Mutating a minibinder against Bacillus subtilis YdbC

The target is the uncharacterized protein YdbC from Bacillus subtilis.

Target sequence: MLIKKMICEVDAANAEAFAKAQSQWEALSHISGFIKQAGGWRKTIDEPLTAEIISVWENREAYDHFMENEHDSIYEENDQKAVILSIEVTVYEEDKPFVHDLLHNPDIRYEPNWTVLKA

Starting binder sequence: SRKSLAENYEAPPGVSPEIAAEMRRYGEEMDRMSREEQAEYANELAAEVERAPGVSPEEREQRRRVLLALTIRLLF

Predicted complex (target, then binder):
Amino acid sequence: MLIKKMICEVDAANAEAFAKAQSQWEALSHISGFIKQAGGWRKTIDEPLTAEIISVWENREAYDHFMENEHDSIYEENDQKAVILSIEVTVYEEDKPFVHDLLHNPDIRYEPNWTVLKA
Amino acid sequence: SRKSLAENYEAPPGVSPEIAAEMRRYGEEMDRMSREEQAEYANELAAEVERAPGVSPEEREQRRRVLLALTIRLLF
Repeated sequence: MLIKKMICEVDAANAEAFAKAQSQWEALSHISGFIKQAGGWRKTIDEPLTAEIISVWENREAYDHFMENEHDSIYEENDQKAVILSIEVTVYEEDKPFVHDLLHNPDIRYEPNWTVLKA
Repeated sequence: SRKSLAENYEAPPGVSPEIAAEMRRYGEEMDRMSREEQAEYANELAAEVERAPGVSPEEREQRRRVLLALTIRLLF
């Protein structure tokens, strides 16, 4: 499976706007080769705040097709670019049995509205 | 359909016109690449921002911010 891990730094003043933007990815649910996406805030008192988002894809080809053809229409409807300080992205392959732990990290306070499941 | 990086980026406030124009030219070059190639090139540009000699801390921060604005859609 292909894993995209996003780590975003967000000023506390922008946390509500970031969470709203991140909740607007429901169109992913019917994208070919998409499996699921989830995320939340790191359980830390530090500023800036840190969000972690994991998206899971069947394979690299499905992810690349989405990024080339379908991503930008969903992205353009969101305001995430105006509300982050930084983002780090790691894209890698992972075996299906290990995906559960990536989405159930005890150090993350998950936001239910950021969860997208394959329809 | 895929949006142009050069046409759709918004330079942050307070960035010099020269830095903003340089980053727009990178976006124009990247617009000729696949999305995967764009992501790889953005990583190279980010690394160059960090290692460039003779750049003040203030100029380096401006370059980080403009490069982020240029390339952010590749990352989400």

All structures and changes in binding described here are computed predictions, not laboratory measurements.

The first design gives the binder glutamine in place of Ala39 and leucine in place of Ile72. Predicted binding is unchanged. Leu72 adds target Tyr75 and Ile87 to the old contacts with Lys81 and Ile84, while Gln39 only grazes the surface. The starting binder remains the running best.

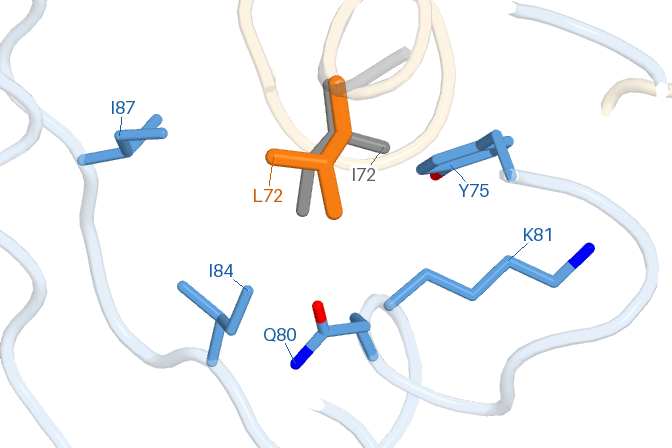
Leucine in place of Ile72 near target Tyr75, Lys81, Ile84 and Ile87, with the old side chain gray, the new one orange and target residues blue. Dashes in these pictures mark polar contacts in a single prediction; the discussion ignores those that don't recur across predictions.

With tyrosine in place of Arg73, predicted affinity falls sharply. Salt bridges to target Asp72 and Glu76 give way to a hydrogen bond and packing with Asp72, and the binder's N-terminal contacts shift. The bulky ring may fit poorly beside this acidic patch.

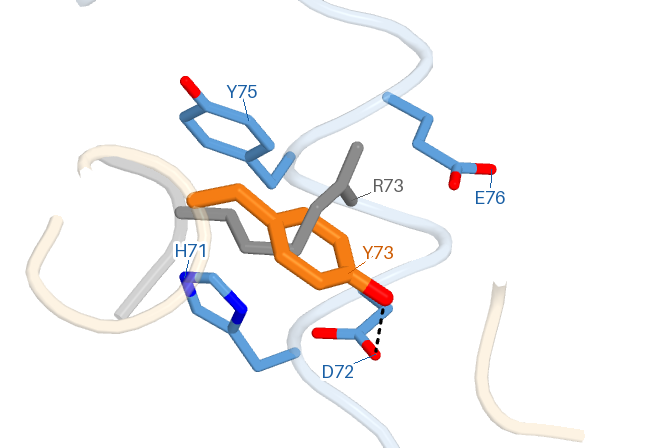
Tyrosine in place of Arg73, near target Asp72, Tyr75 and Glu76.

Tyrosine in place of both Ile72 and Arg73, with aspartate in place of Phe76, is strongly disfavored by the calculation. The binder cannot be placed reliably, so its contacts cannot be read. Phe76 normally lies against target Trp25, Tyr75 and Ile87, plausibly poor surroundings for a charge, but Tyr73 is already costly alone.

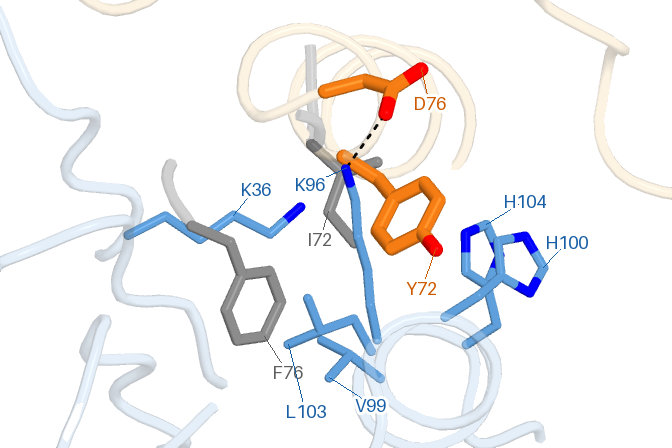
Aspartate in place of Phe76 and tyrosine in place of Ile72, with the old binder superimposed, near target Val99, His100 and Leu103.

The next design has arginine in place of Glu36, lysine in place of Ala46 and leucine in place of Ile72. Predicted affinity rises. Glu36 pairs with target Arg60 but sits near the like charge of Asp64; Arg36 reverses that arrangement and packs against both. Lys46 reaches the backbone of target Ile87 with a hydrogen bond, and Leu72 again broadens the hydrophobic contact. The credit cannot be divided, and all three mutations enter the running best.

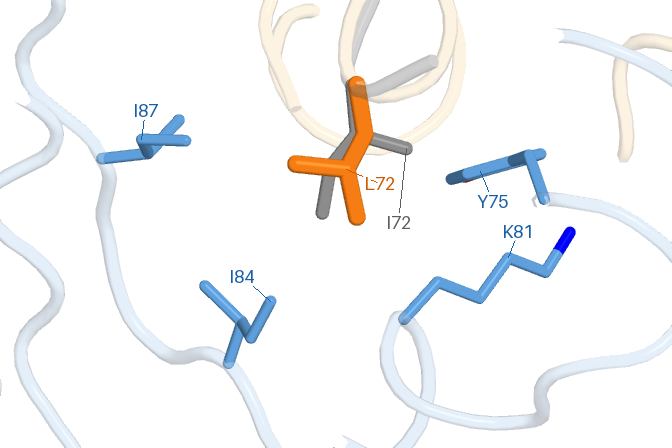
Leucine in place of Ile72, near target Tyr75, Lys81, Ile84 and Ile87.

Aspartate in place of Arg36, with methionine in place of Leu72, greatly reduces predicted binding. Asp36 forms a salt bridge with target Arg60 but returns a negative charge to the vicinity of Asp64, a likely source of the penalty. Met72 also loses contact with target Lys81.

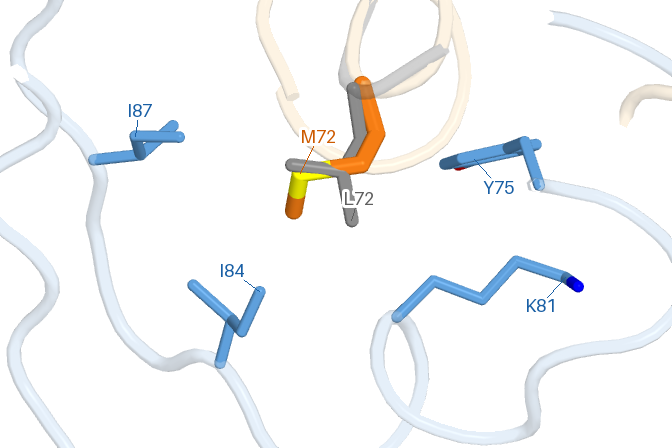
Methionine in place of Leu72, near target Tyr75, Lys81, Ile84 and Ile87.

Glutamine in place of Ala39, with valine in place of Leu74, improves predicted binding. Gln39 brushes target Tyr63 and Met67, and Val74 skims Met67 just as leucine does. Such faint contacts do not explain the gain. Both mutations join the running best.

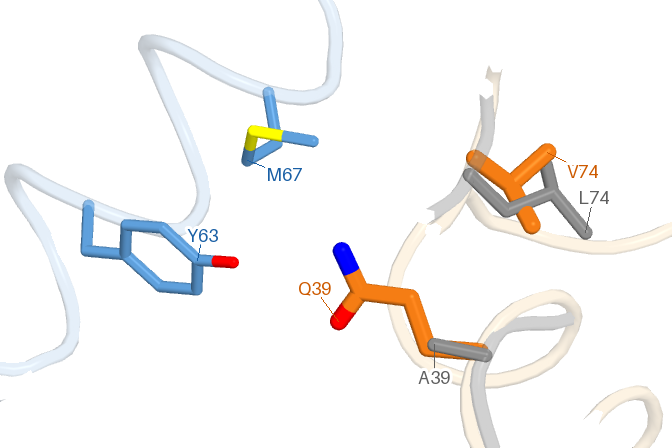
Glutamine in place of Ala39 and valine in place of Leu74, near target Tyr63 and Met67.

A design with lysine in place of Arg2, proline in place of Lys3 and glutamine in place of Phe76 is predicted to be neutral. Lys2 keeps the salt bridge to target Glu68, while Pro3 loses a backbone hydrogen bond to target Asp72. Gln76 trades some packing for a hydrogen bond to target Gln80.

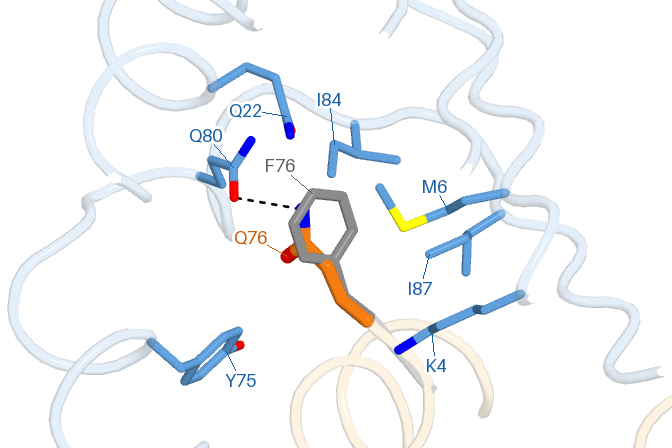
Glutamine in place of Phe76, near target Lys4, Met6, Gln80 and Ile87.

With valine in place of Leu68 and glutamine in place of Phe76, predicted affinity falls slightly. Binder residue 68 shifts from target Leu85 to Ile84, and Gln76 hydrogen-bonds to target Gln22 and Gln80 but leaves Tyr75, Ile84 and Ile87. The polar contacts may not quite repay the lost packing.

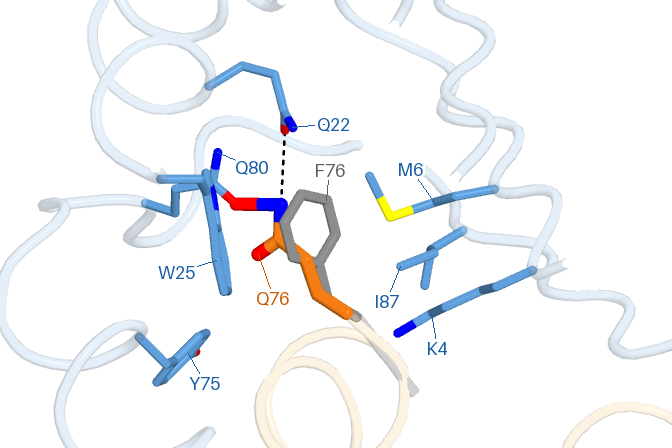
Glutamine in place of Phe76, near target Gln22, Trp25 and Gln80.

Tyrosine in place of Leu68, with histidine in place of Phe76, is predicted to be deleterious. Tyr68 spreads along target Ile84 to Ile87, and His76 hydrogen-bonds to target Gln22 and Gln80 but leaves Cys8 and Ile84. Binder Lys46 and Leu72 also lose contacts, so the new interactions may come at their neighbors' expense.

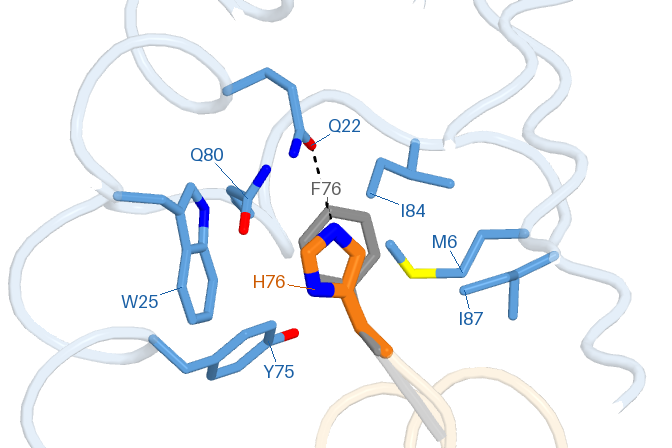
Histidine in place of Phe76, near target Gln22, Trp25, Tyr75 and Gln80.

Threonine in place of Leu68 leaves predicted binding unchanged. The smaller side chain rests against target Ser86 instead of Leu85, suggesting that the leucine contact is dispensable.

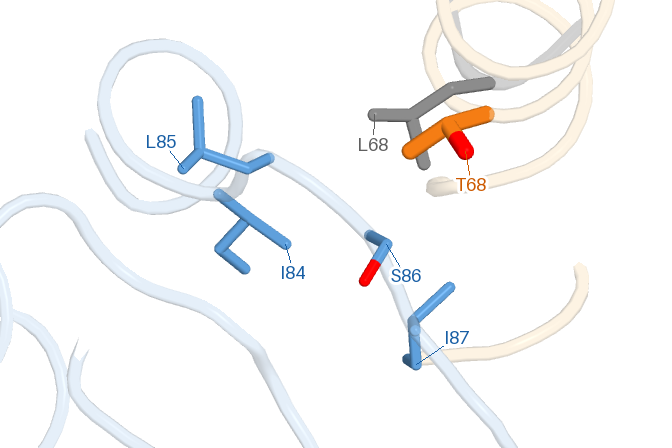
Threonine in place of Leu68, near target Ile84, Leu85, Ser86 and Ile87.

Leucine in place of Phe76 is predicted to be neutral. It gives up target Met6 and Cys8 but keeps the rest of the pocket and the backbone hydrogen bond to Lys4. An aromatic ring appears unnecessary here.

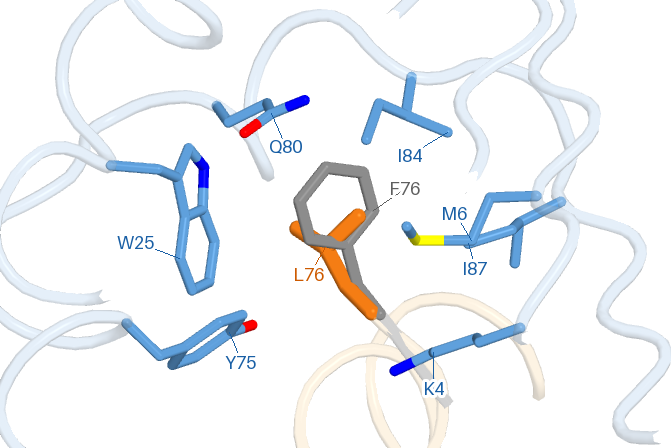
Leucine in place of Phe76, near target Trp25, Tyr75, Ile84 and Ile87.

With asparagine in place of Ser1 and methionine in place of Leu72, predicted affinity holds steady. Asn1 keeps the main-chain hydrogen bond to target Asn69, and Met72 still covers target Tyr75, Ile84 and Ile87. This tolerance points to Asp36 as the likelier liability in the earlier methionine design.

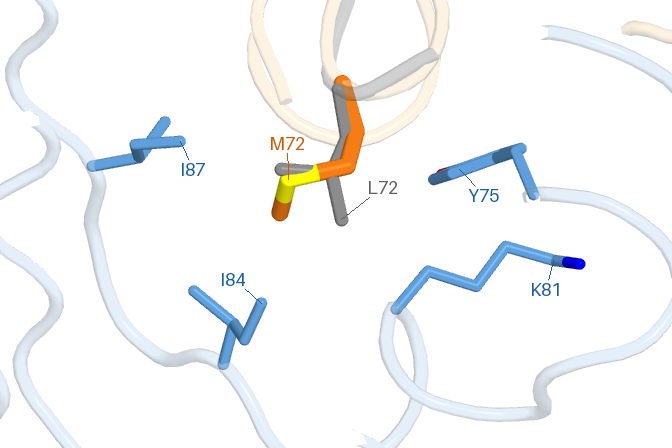
Methionine in place of Leu72, near target Tyr75, Lys81, Ile84 and Ile87.

Lysine in place of Arg2, with glutamine in place of Phe76, is neither favored nor disfavored by the calculation. Either positive side chain pairs with target Glu68, and Gln76 again exchanges some packing for a hydrogen bond to target Gln80.

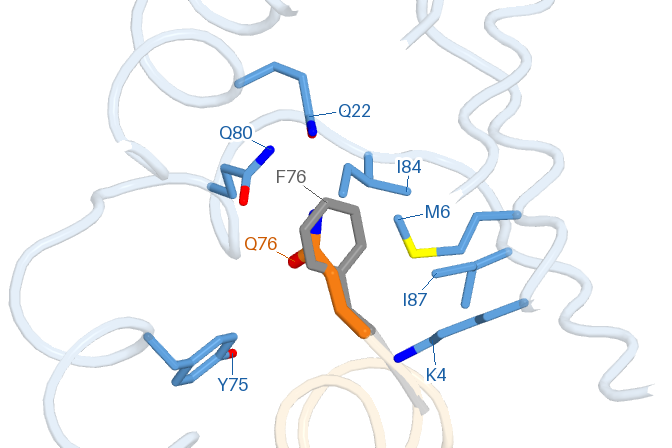
Glutamine in place of Phe76, near target Lys4, Met6, Gln80 and Ile87.

On its own, glutamine in place of Phe76 leaves predicted binding unchanged. It retains contact with target Lys4, Trp25 and Ile87, and its hydrogen bond to Gln80 may compensate for the missing ring.

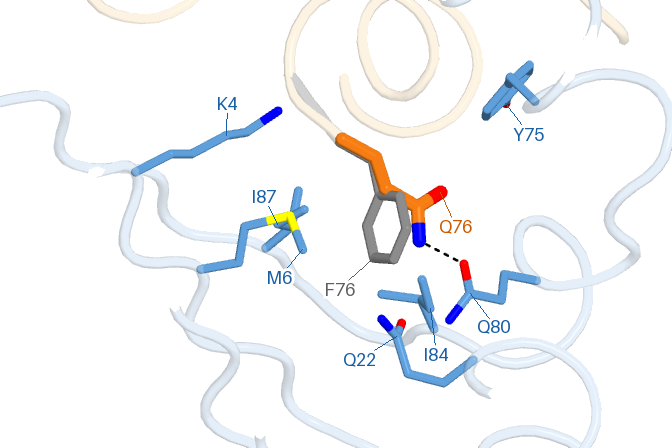
Glutamine in place of Phe76, near target Lys4, Gln80 and Ile87.

Alanine in place of Val66 is predicted to be beneficial. Neither residue makes a lasting contact with the target, and the binder's N-terminus loses hydrogen bonds, so the contacts offer no explanation. Alanine suits helices better than branched valine does and may help the binder's third helix settle. Ala66 is carried into the running best.

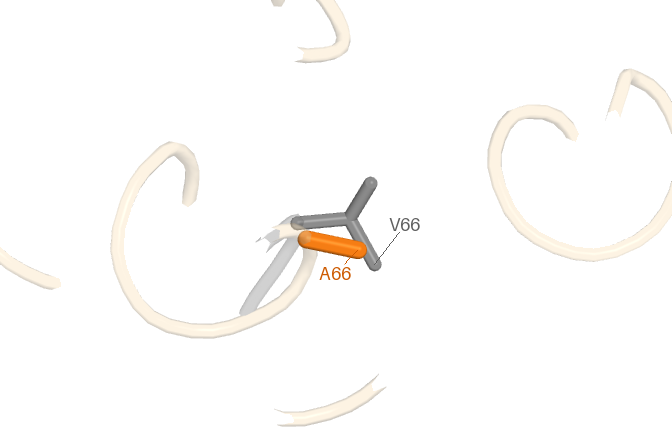
Alanine in place of Val66, with no target residue near enough to draw.

With tyrosine in place of Ser34, tryptophan in place of Arg35 and glutamine in place of Phe76, predicted affinity falls steeply. No dependable binding arrangement emerges. In the running best, Arg35 lies against target Met67 and Glu68 and pairs with Asp72. Since Gln76 alone is tolerated, one or both new aromatic residues are the likelier cause.

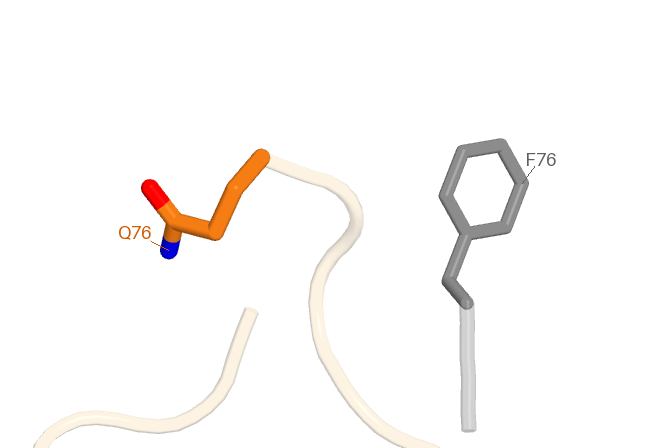
Glutamine in place of Phe76, with the old binder superimposed and no target residue drawn.

Asparagine in place of Arg35, with lysine in place of Arg36, is predicted to be neutral. Their salt bridges to target Asp72 and Asp64 disappear, but Asn35 still touches target Met67 and keeps the backbone hydrogen bond to Glu68, while Lys36 rests against target Arg60. Avoiding an acid at binder position 36 may matter more than forming a salt bridge.

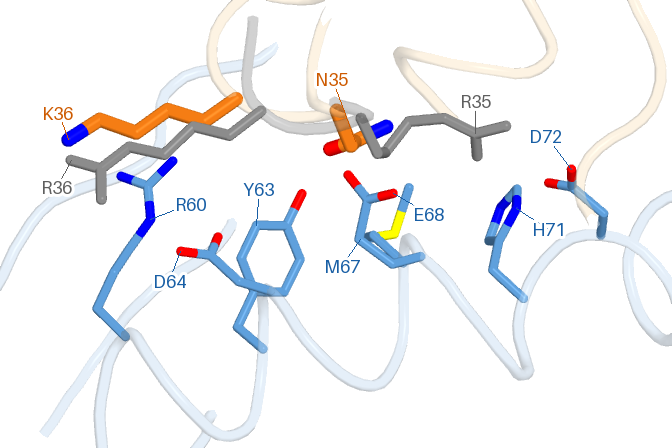
Asparagine in place of Arg35 and lysine in place of Arg36, near target Arg60, Asp64, Met67 and Glu68.

Serine in place of Arg73 makes little difference to predicted affinity. It keeps contact with target Tyr75 and loses the salt bridge to Glu76. This suggests that tyrosine's earlier penalty reflects its bulk more than the lost charge.

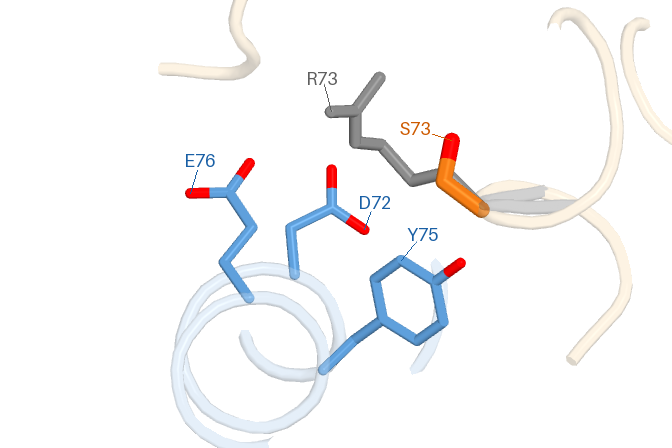
Serine in place of Arg73, near target Asp72, Tyr75 and Glu76.

Another design has glycine in place of Arg32, alanine in place of Lys46 and isoleucine in place of Val49. Predicted binding is unchanged. Binder positions 32 and 49 make no persistent target contact, while Ala46 forfeits the hydrogen bond to target Ile87 and a salt bridge to Glu88. Those links appear optional, at least in this combination.

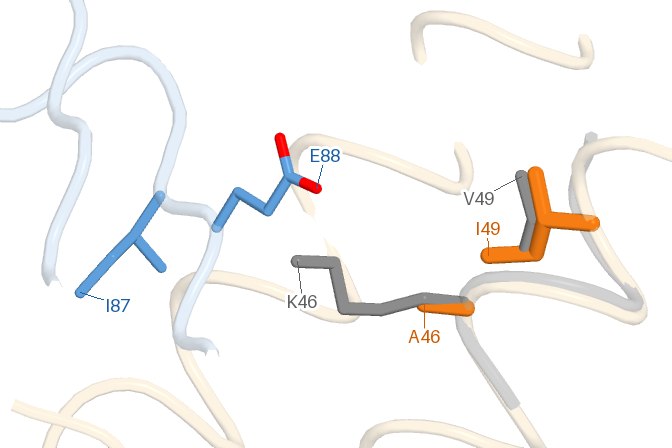
Alanine in place of Lys46 and isoleucine in place of Val49, near target Ile87 and Glu88.

The best design overall carries Arg36, Gln39, Lys46, Ala66, Leu72 and Val74. Its predicted binding is greatly improved over the start, and its interface is modelled with confidence.

Final binder sequence: SRKSLAENYEAPPGVSPEIAAEMRRYGEEMDRMSRREQQEYANELKAEVERAPGVSPEEREQRRRALLALTLRVLF

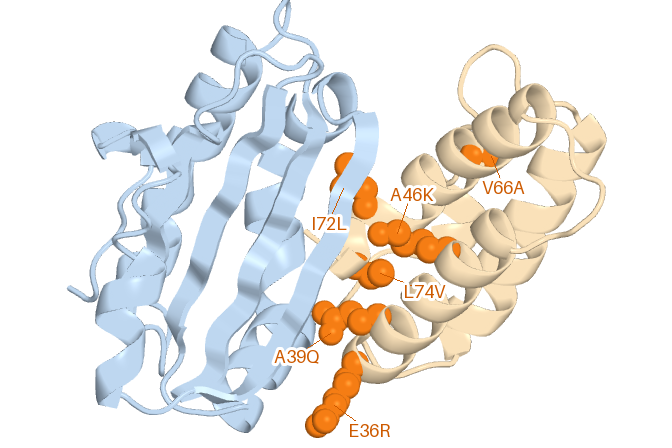
The final complex, with the target pale blue, the binder pale orange and side chains that differ from the start as orange spheres.

The predictions favor a binder that covers two areas of YdbC. On the hydrophobic surface around target Trp25, Tyr75, Ile84 and Ile87, binder positions 72 and 76 supply most of the packing. Leucine or methionine suits 72, and phenylalanine, leucine or a hydrogen-bonding glutamine suits 76. Backbone hydrogen bonds tie binder residues 75 and 76 to target Lys4.

Along the largely acidic stretch from target Asp64 to Glu76, the best design presents arginines at binder positions 2, 35, 36 and 73. Individual salt bridges seem negotiable, since the calculation accepts lysine at 2 and 36, asparagine at 35 and serine at 73. It also favors Ala66 and the pairing of Gln39 with Val74, although they have little or no contact with the target.

The clearest thing to avoid is tyrosine at binder position 73. Designs with an acid at 36, large aromatics at 34 and 35, aspartate at 76, or Tyr68 together with His76 are also disfavored by the calculation, though that evidence comes from combined mutations.